A minibinder for a Salinicoccus GNAT acetyltransferase, step by step

The surface covered by this binder consisted of a helix, where acidic and hydrophobic side chains sat together, and a neighboring stretch of strand and loop. It belongs to an acetyltransferase (GNAT) domain-containing protein from Salinicoccus.

Target sequence: MLEKLDETDFDEIFKILEEAFPPSERRTKSDQRKLMELEEYTVFGLKESGDLIGIVAEWEGPEYRFVEHFAVDEAYRGNGTGSKLLDDYNGLSGKPVVLEVEPPENDIQKKRIRFYKRNDYHLTEYSYVQPTINADIKGVPLVLMTYPDQLTDDRFLSIKDWLFSTVYNKEKMIK

Starting binder, 64 residues: MDEFEGYELSEEVKEFIEYLRELEKKESLTEEEYETIMDFFRENKKEFPPPLKKFVIRVSNKYQ

The binder lay against the target's helix (Asp153 to Phe164) using its own second and third helices, while its C-terminal end reached the strand around the target's Ser127 and Val129. Every structure here was computed, and every statement about binding came from a prediction of the interface, not a measurement. At each step a script mutated the best design so far, which I call the reference.

The first step was R42K, predicted to be indistinguishable from the reference. The binder's Arg42, in helix 2, formed a salt bridge with the target's Asp161, and lysine did the same. Either long, positive side chain apparently served, and arginine stayed.

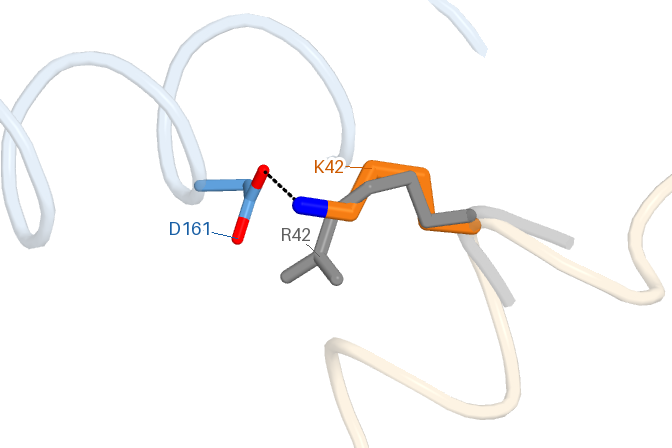
R42K beside the target's Asp161, with the old side chain in gray, the new one in orange and target residues in blue. Throughout, dashed lines are the polar contacts of just the one model drawn; the text goes by what most predictions agree on, which may be fewer bonds.

With S60D engineered into the binder, the target was expected to find it a looser partner. Ser60, in helix 3, hydrogen bonded to the target's Lys160 through both side chain and backbone. Aspartate replaced this with a salt bridge, and the binder's Tyr34 lost its packing against that lysine. Pairing charges looks attractive, but the small hydroxyl seems to have fitted the surroundings better.

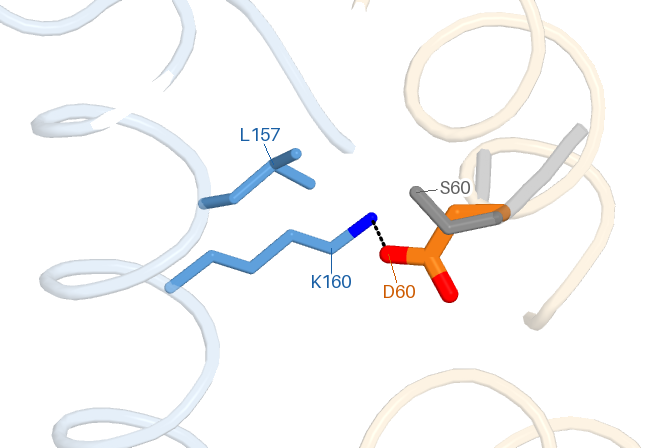
S60D with the target's Leu157 and Lys160.

The Y34V variant, set against the reference, was a far weaker binder in the prediction. Tyr34, in helix 2, rested on the target's Lys160 and Phe164, and with valine no reliable binding arrangement emerged. A short, branched side chain probably could not cover the surface that the ring had spanned.

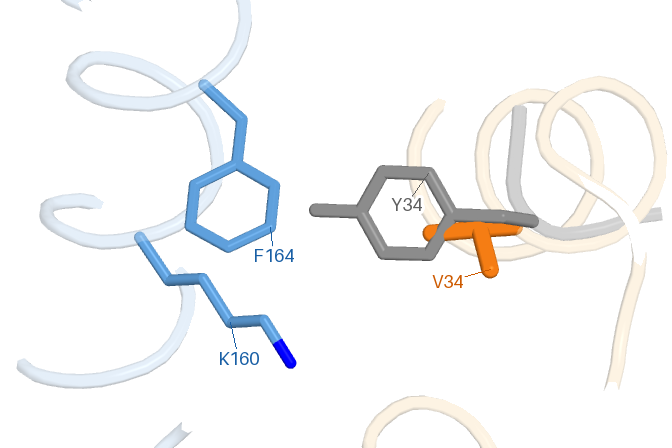
Y34V laid onto the earlier design's pose, with the target's Lys160 and Phe164.

M38L+Q64W was predicted to bind the target much worse. Met38, in helix 2, had lain against the target's Leu157 and Asp161, and the binder's terminal Gln64 against the target's Val129. The variant could not be placed with confidence. Losing methionine's flexibility or adding tryptophan's bulk could each have been responsible.

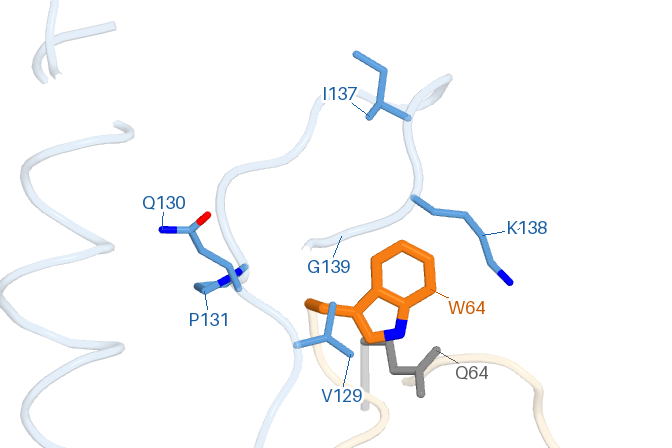
Q64W with the target's Val129, Gln130 and Pro131 and the nearby Ile137 to Gly139.

Computed affinity after P50Y was greatly reduced. Pro50, near the start of helix 3, only grazed the target's Asp153, yet tyrosine left the binding arrangement uncertain. So slight a contact does not explain the drop. Proline restricts the backbone and often suits the first turn of a helix, so its role may have been structural.

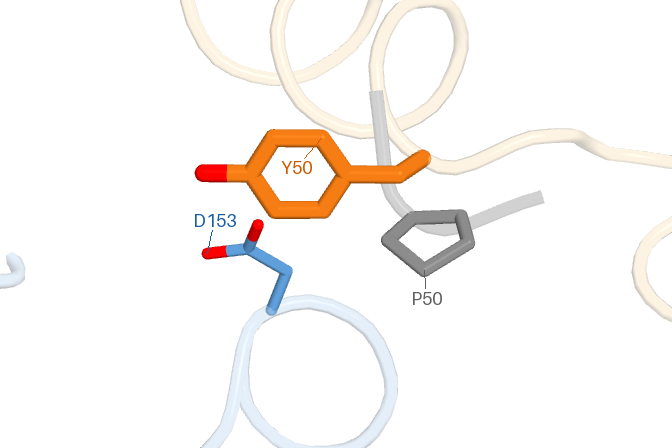
P50Y beside the target's Asp153.

The S60P+N61S variant bound the target worse in the model. The binder's Ser60 and Asn61 had both hydrogen bonded to the target's Lys160, and Asn61 also to the backbone of the target's Ser127. Neither replacement held a stable contact, and the binder sat differently. Proline late in a helix tends to break it and serine has less reach than asparagine, but their effects could not be separated.

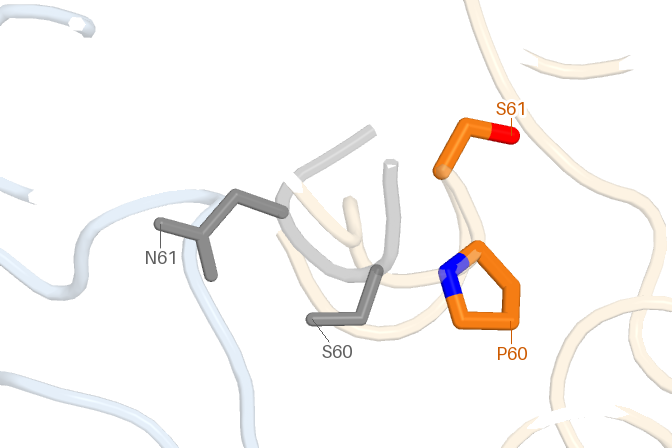
S60P+N61S with the old binder laid onto the new pose, and no target residue close enough to be drawn.

Next came S60A+Q64R, predicted to be looser than the reference. Alanine at binder position 60 merely brushed the target's Lys160, while arginine rested on the target's Val129 as glutamine had. The binder's Lys54 gained a salt bridge to the target's Glu125. The lost serine hydrogen bonding is a plausible cause, though arginine may have contributed.

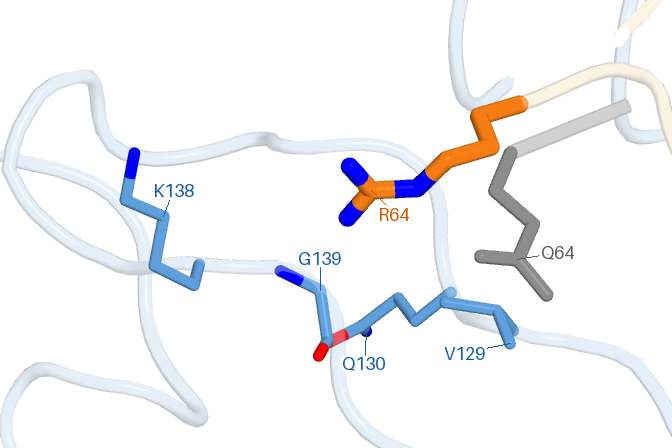
Q64R with the target's Val129, Gln130, Lys138 and Gly139.

Given P50R, the binder was expected to be a looser partner for the target. Arginine, like proline, hardly met the target's Asp153 and formed no salt bridge with it, although the binder's Lys54 again reached the target's Glu125. Two quite different replacements had now cost something, which fits the idea that Pro50 helped shape helix 3.

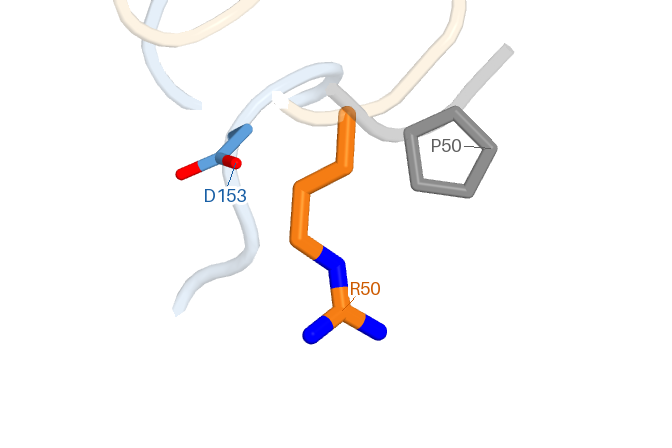
P50R beside the target's Asp153.

The K54R+Q64P variant was a stronger predicted binder and became the new reference. In helix 3, Arg54 kept the salt bridge that lysine had made to the target's Asp153. At the terminus, Pro64 took over glutamine's place against the target's Val129. The contact partners were unchanged, so they did not reveal which mutation had helped.

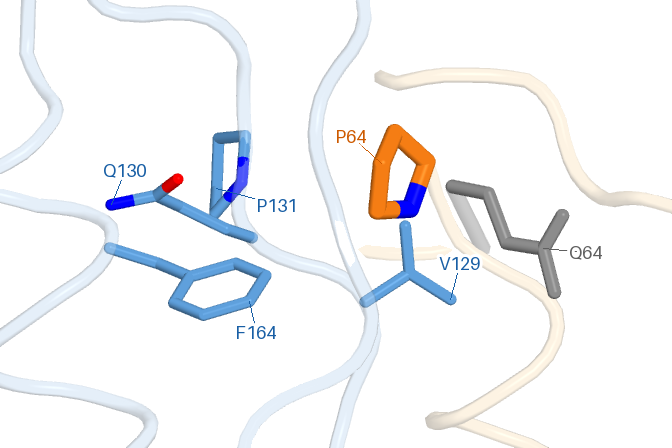
Q64P with the target's Val129, Gln130, Pro131 and Phe164.

Y34I bound the target far worse, according to the prediction. The binder lost the tyrosine that lay on the target's Lys160 and Phe164 and, as with valine, found no dependable placement. Isoleucine is larger than valine and strongly hydrophobic, so greasiness alone did not appear to be enough here.

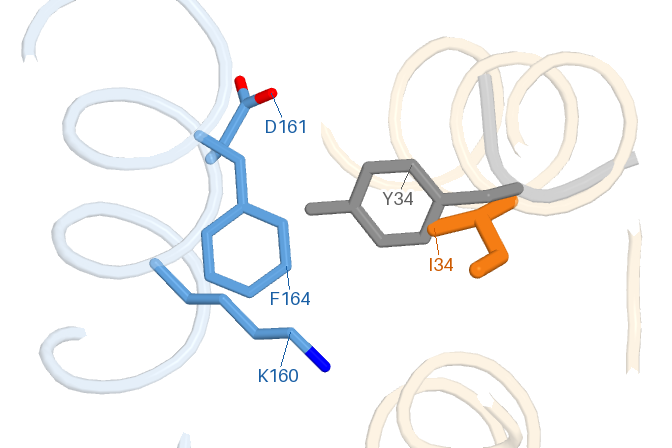
Y34I laid onto the earlier design's pose, with the target's Lys160, Asp161 and Phe164.

Predicted affinity after R54K improved, and this variant became the reference. The restored lysine still bridged to the target's Asp153, and the binder's Pro64 now also touched the target's Pro131. Only Q64P separated this design from the start, so the earlier gain could be credited to proline. A compact, rigid ring may settle on this nonpolar patch more readily than a flexible glutamine.

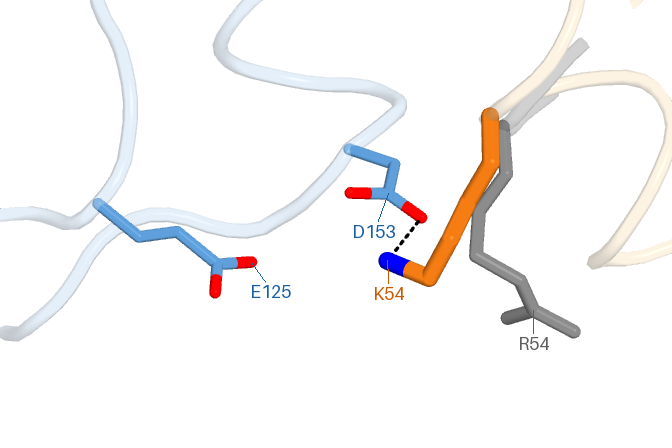
R54K with the target's Glu125 and Asp153.

The F41Y+Y63R variant was computed to bind the target much worse. In helix 2, Tyr41 kept phenylalanine's contact with the target's Leu157 and added a hydrogen bond to the target's Asp154. In the binder's tail, Arg63 still lay on the target's Phe164 but came close to the target's Lys172, and Pro64 lost its hold on the target's Val129 and Pro131. Charge repulsion may have dislodged the tail, although the added hydroxyl could also have hurt.

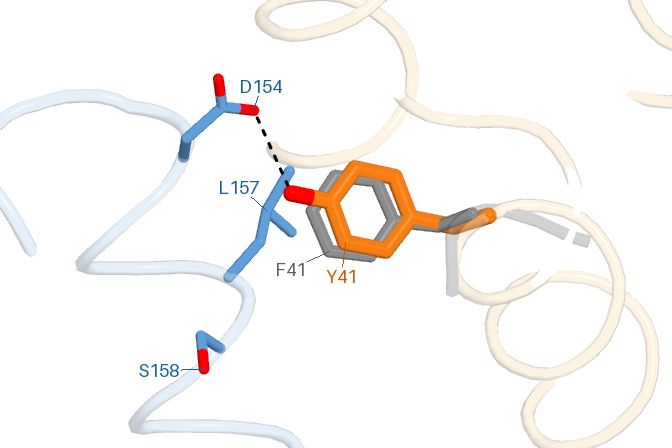
F41Y with the target's Asp154, Leu157 and Ser158.

Then came K53L, predicted to be tighter than the reference, which it replaced. Lys53, in helix 3, had packed against the target's Asp153 and Asp154 and formed a salt bridge with the latter. Leucine kept the packing without the charge. Exposed salt bridges often yield little because both partners must shed water, and leucine may have filled the space at the edge of the hydrophobic patch more economically.

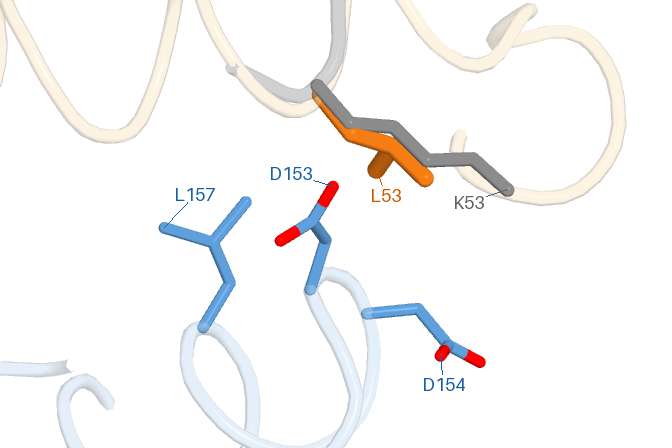
K53L with the target's Asp153, Asp154 and Leu157.

With F41L+R42M built in, the target was expected to find the binder a far looser partner. Leu41 still touched the target's Leu157, but Met42 lay against the target's Ser158 in place of arginine's salt bridge to Asp161, and the binder shifted. Both the aromatic ring and the positive charge were gone, so neither loss can take the blame alone.

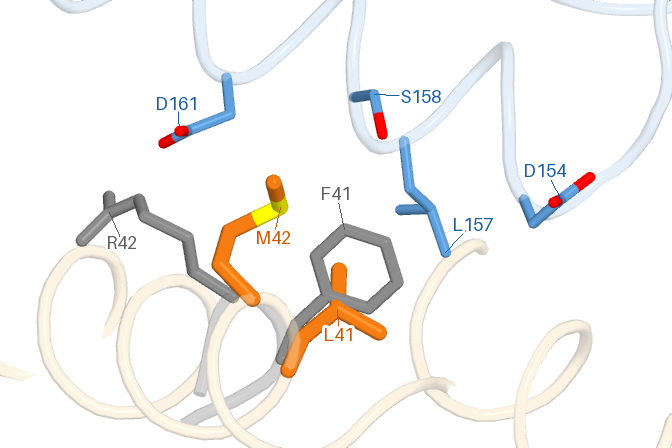
F41L+R42M with the target's Asp154, Leu157, Ser158 and Asp161.

The E31Y variant was a roughly equivalent binder in the model and was not kept. Position 31, in helix 2, made no lasting contact with the target as either glutamate or tyrosine. The added ring presumably had nothing to settle against.

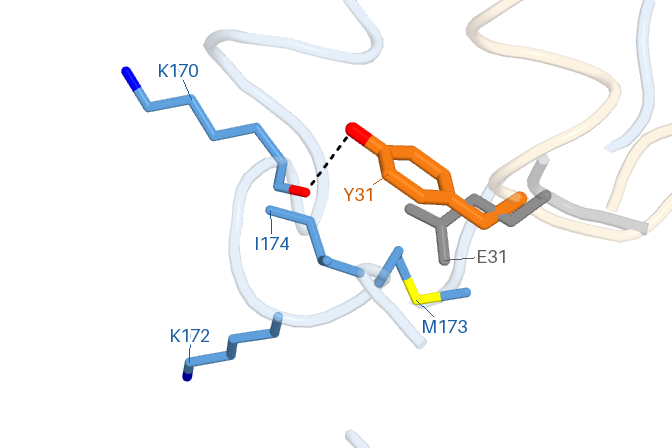
E31Y with the target's Lys170, Lys172, Met173 and Ile174.

Y34H+L53I was predicted to bind the target far worse. The binder's His34 still reached the target's Phe164 but no longer Lys160, while Ile53 kept leucine's contacts with the target's Asp153 and Asp154. The binder's Lys45 also lost its hydrogen bond to the target's Ser158, and Ile57 its packing on the target's Tyr126. The earlier results at position 34 make histidine the likelier cause, but isoleucine was never tried alone.

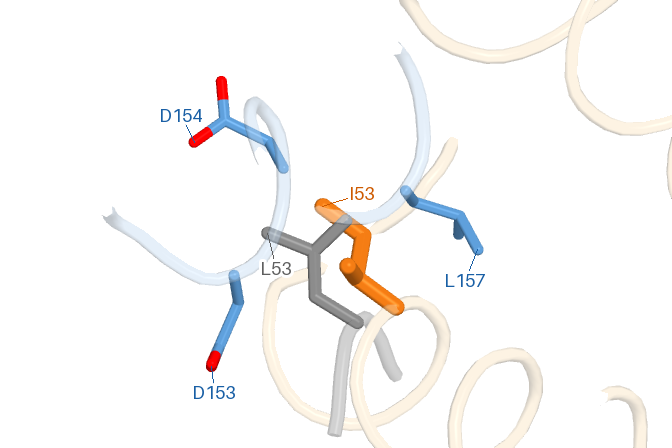
L53I with the target's Asp153, Asp154 and Leu157.

Modelled affinity after N61A was about unchanged, and the reference stayed. The binder's Asn61 had hydrogen bonded to the target's Ser127 backbone and Lys160, and by now also leaned on the target's Tyr128. Alanine only skimmed Lys160, and the binder's Ile57 slipped off the target's Tyr126. The contacts do not explain why this cost so little, though alanine's preference for helices may have compensated.

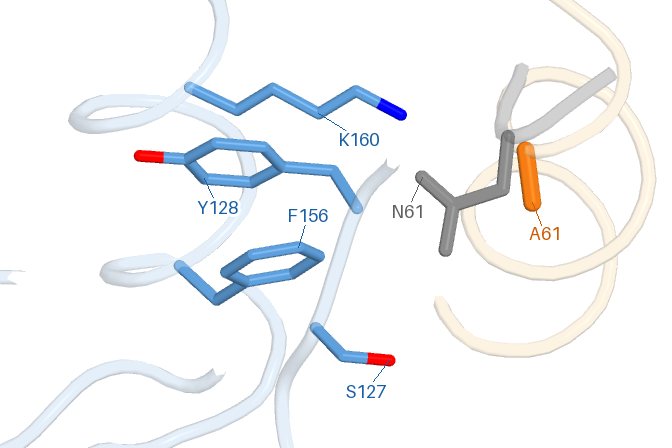
N61A with the target's Ser127, Tyr128, Phe156 and Lys160.

The Y34K variant bound the target far worse in the prediction. Lysine made no stable contact where tyrosine had covered the target's Lys160 and Phe164. The binder's Tyr63 also came off Phe164, and its Asn61 off the target's Tyr128. Lysine has length but no flat face, and like the other replacements it suggested that this spot needed a broad ring.

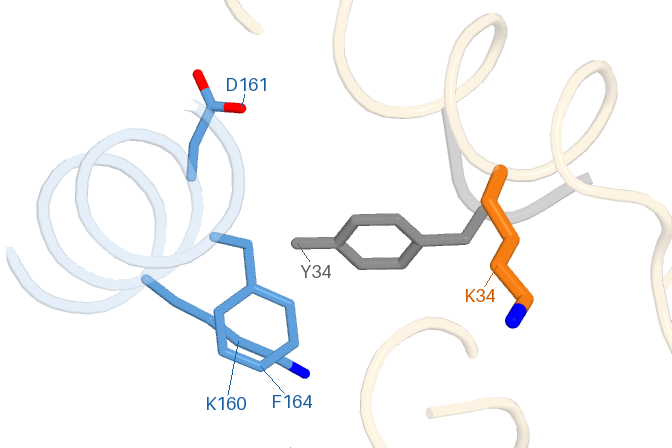
Y34K with the target's Lys160, Asp161 and Phe164.

L53R was predicted to be looser than the reference. The binder's Arg53 packed against the target's Asp153 and Asp154 and restored the salt bridge to Asp154. Both positive residues had now ranked below leucine, which supports the inference that nonpolar packing was worth more here than a charge pair.

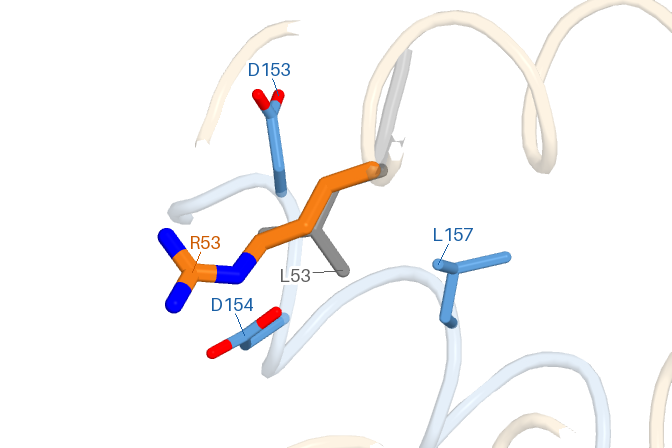
L53R with the target's Asp153, Asp154 and Leu157.

The best design overall was therefore the starting binder with K53L+Q64P. It was predicted to bind far better than the start, with a confidently modelled interface.

Final sequence: MDEFEGYELSEEVKEFIEYLRELEKKESLTEEEYETIMDFFRENKKEFPPPLLKFVIRVSNKYP

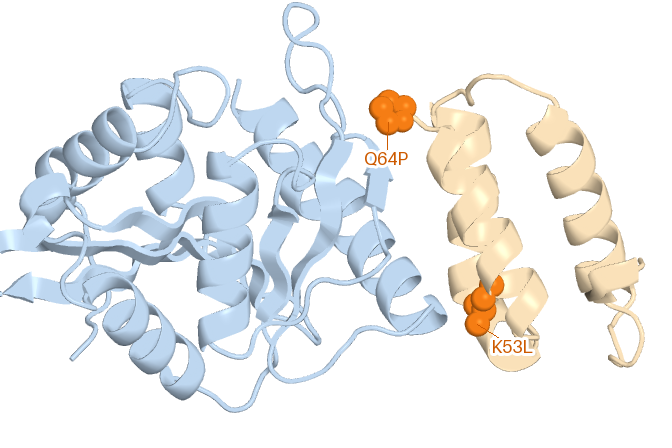
The whole final complex, with the target in pale blue, the binder in pale orange and the side chains that differ from the start as orange spheres.

For this target, the predictions favored a large aromatic side chain across its Lys160 and Phe164, supplied by the binder's Tyr34. Every variant lacking that tyrosine fell sharply. The binder's Phe41, Val56 and Ile57 covered the target's Leu157, with Met38 against the target's Asp161 and Tyr63 on its Phe164, though none of these was tested alone. The gains came from nonpolar side chains at the edges: leucine at binder position 53 and proline at 64.

Among the binder's polar positions, the predictions favored serine at 60 against the target's Lys160, lysine over arginine at 54 against its Asp153, and either positive residue at 42 against its Asp161. Positions 31 and 61 tolerated the substitutions tried singly. They argued against replacing Pro50, against putting a charge at 53 or 60 just to make a salt bridge and, less certainly, against a positive residue at 63 near the target's Lys172.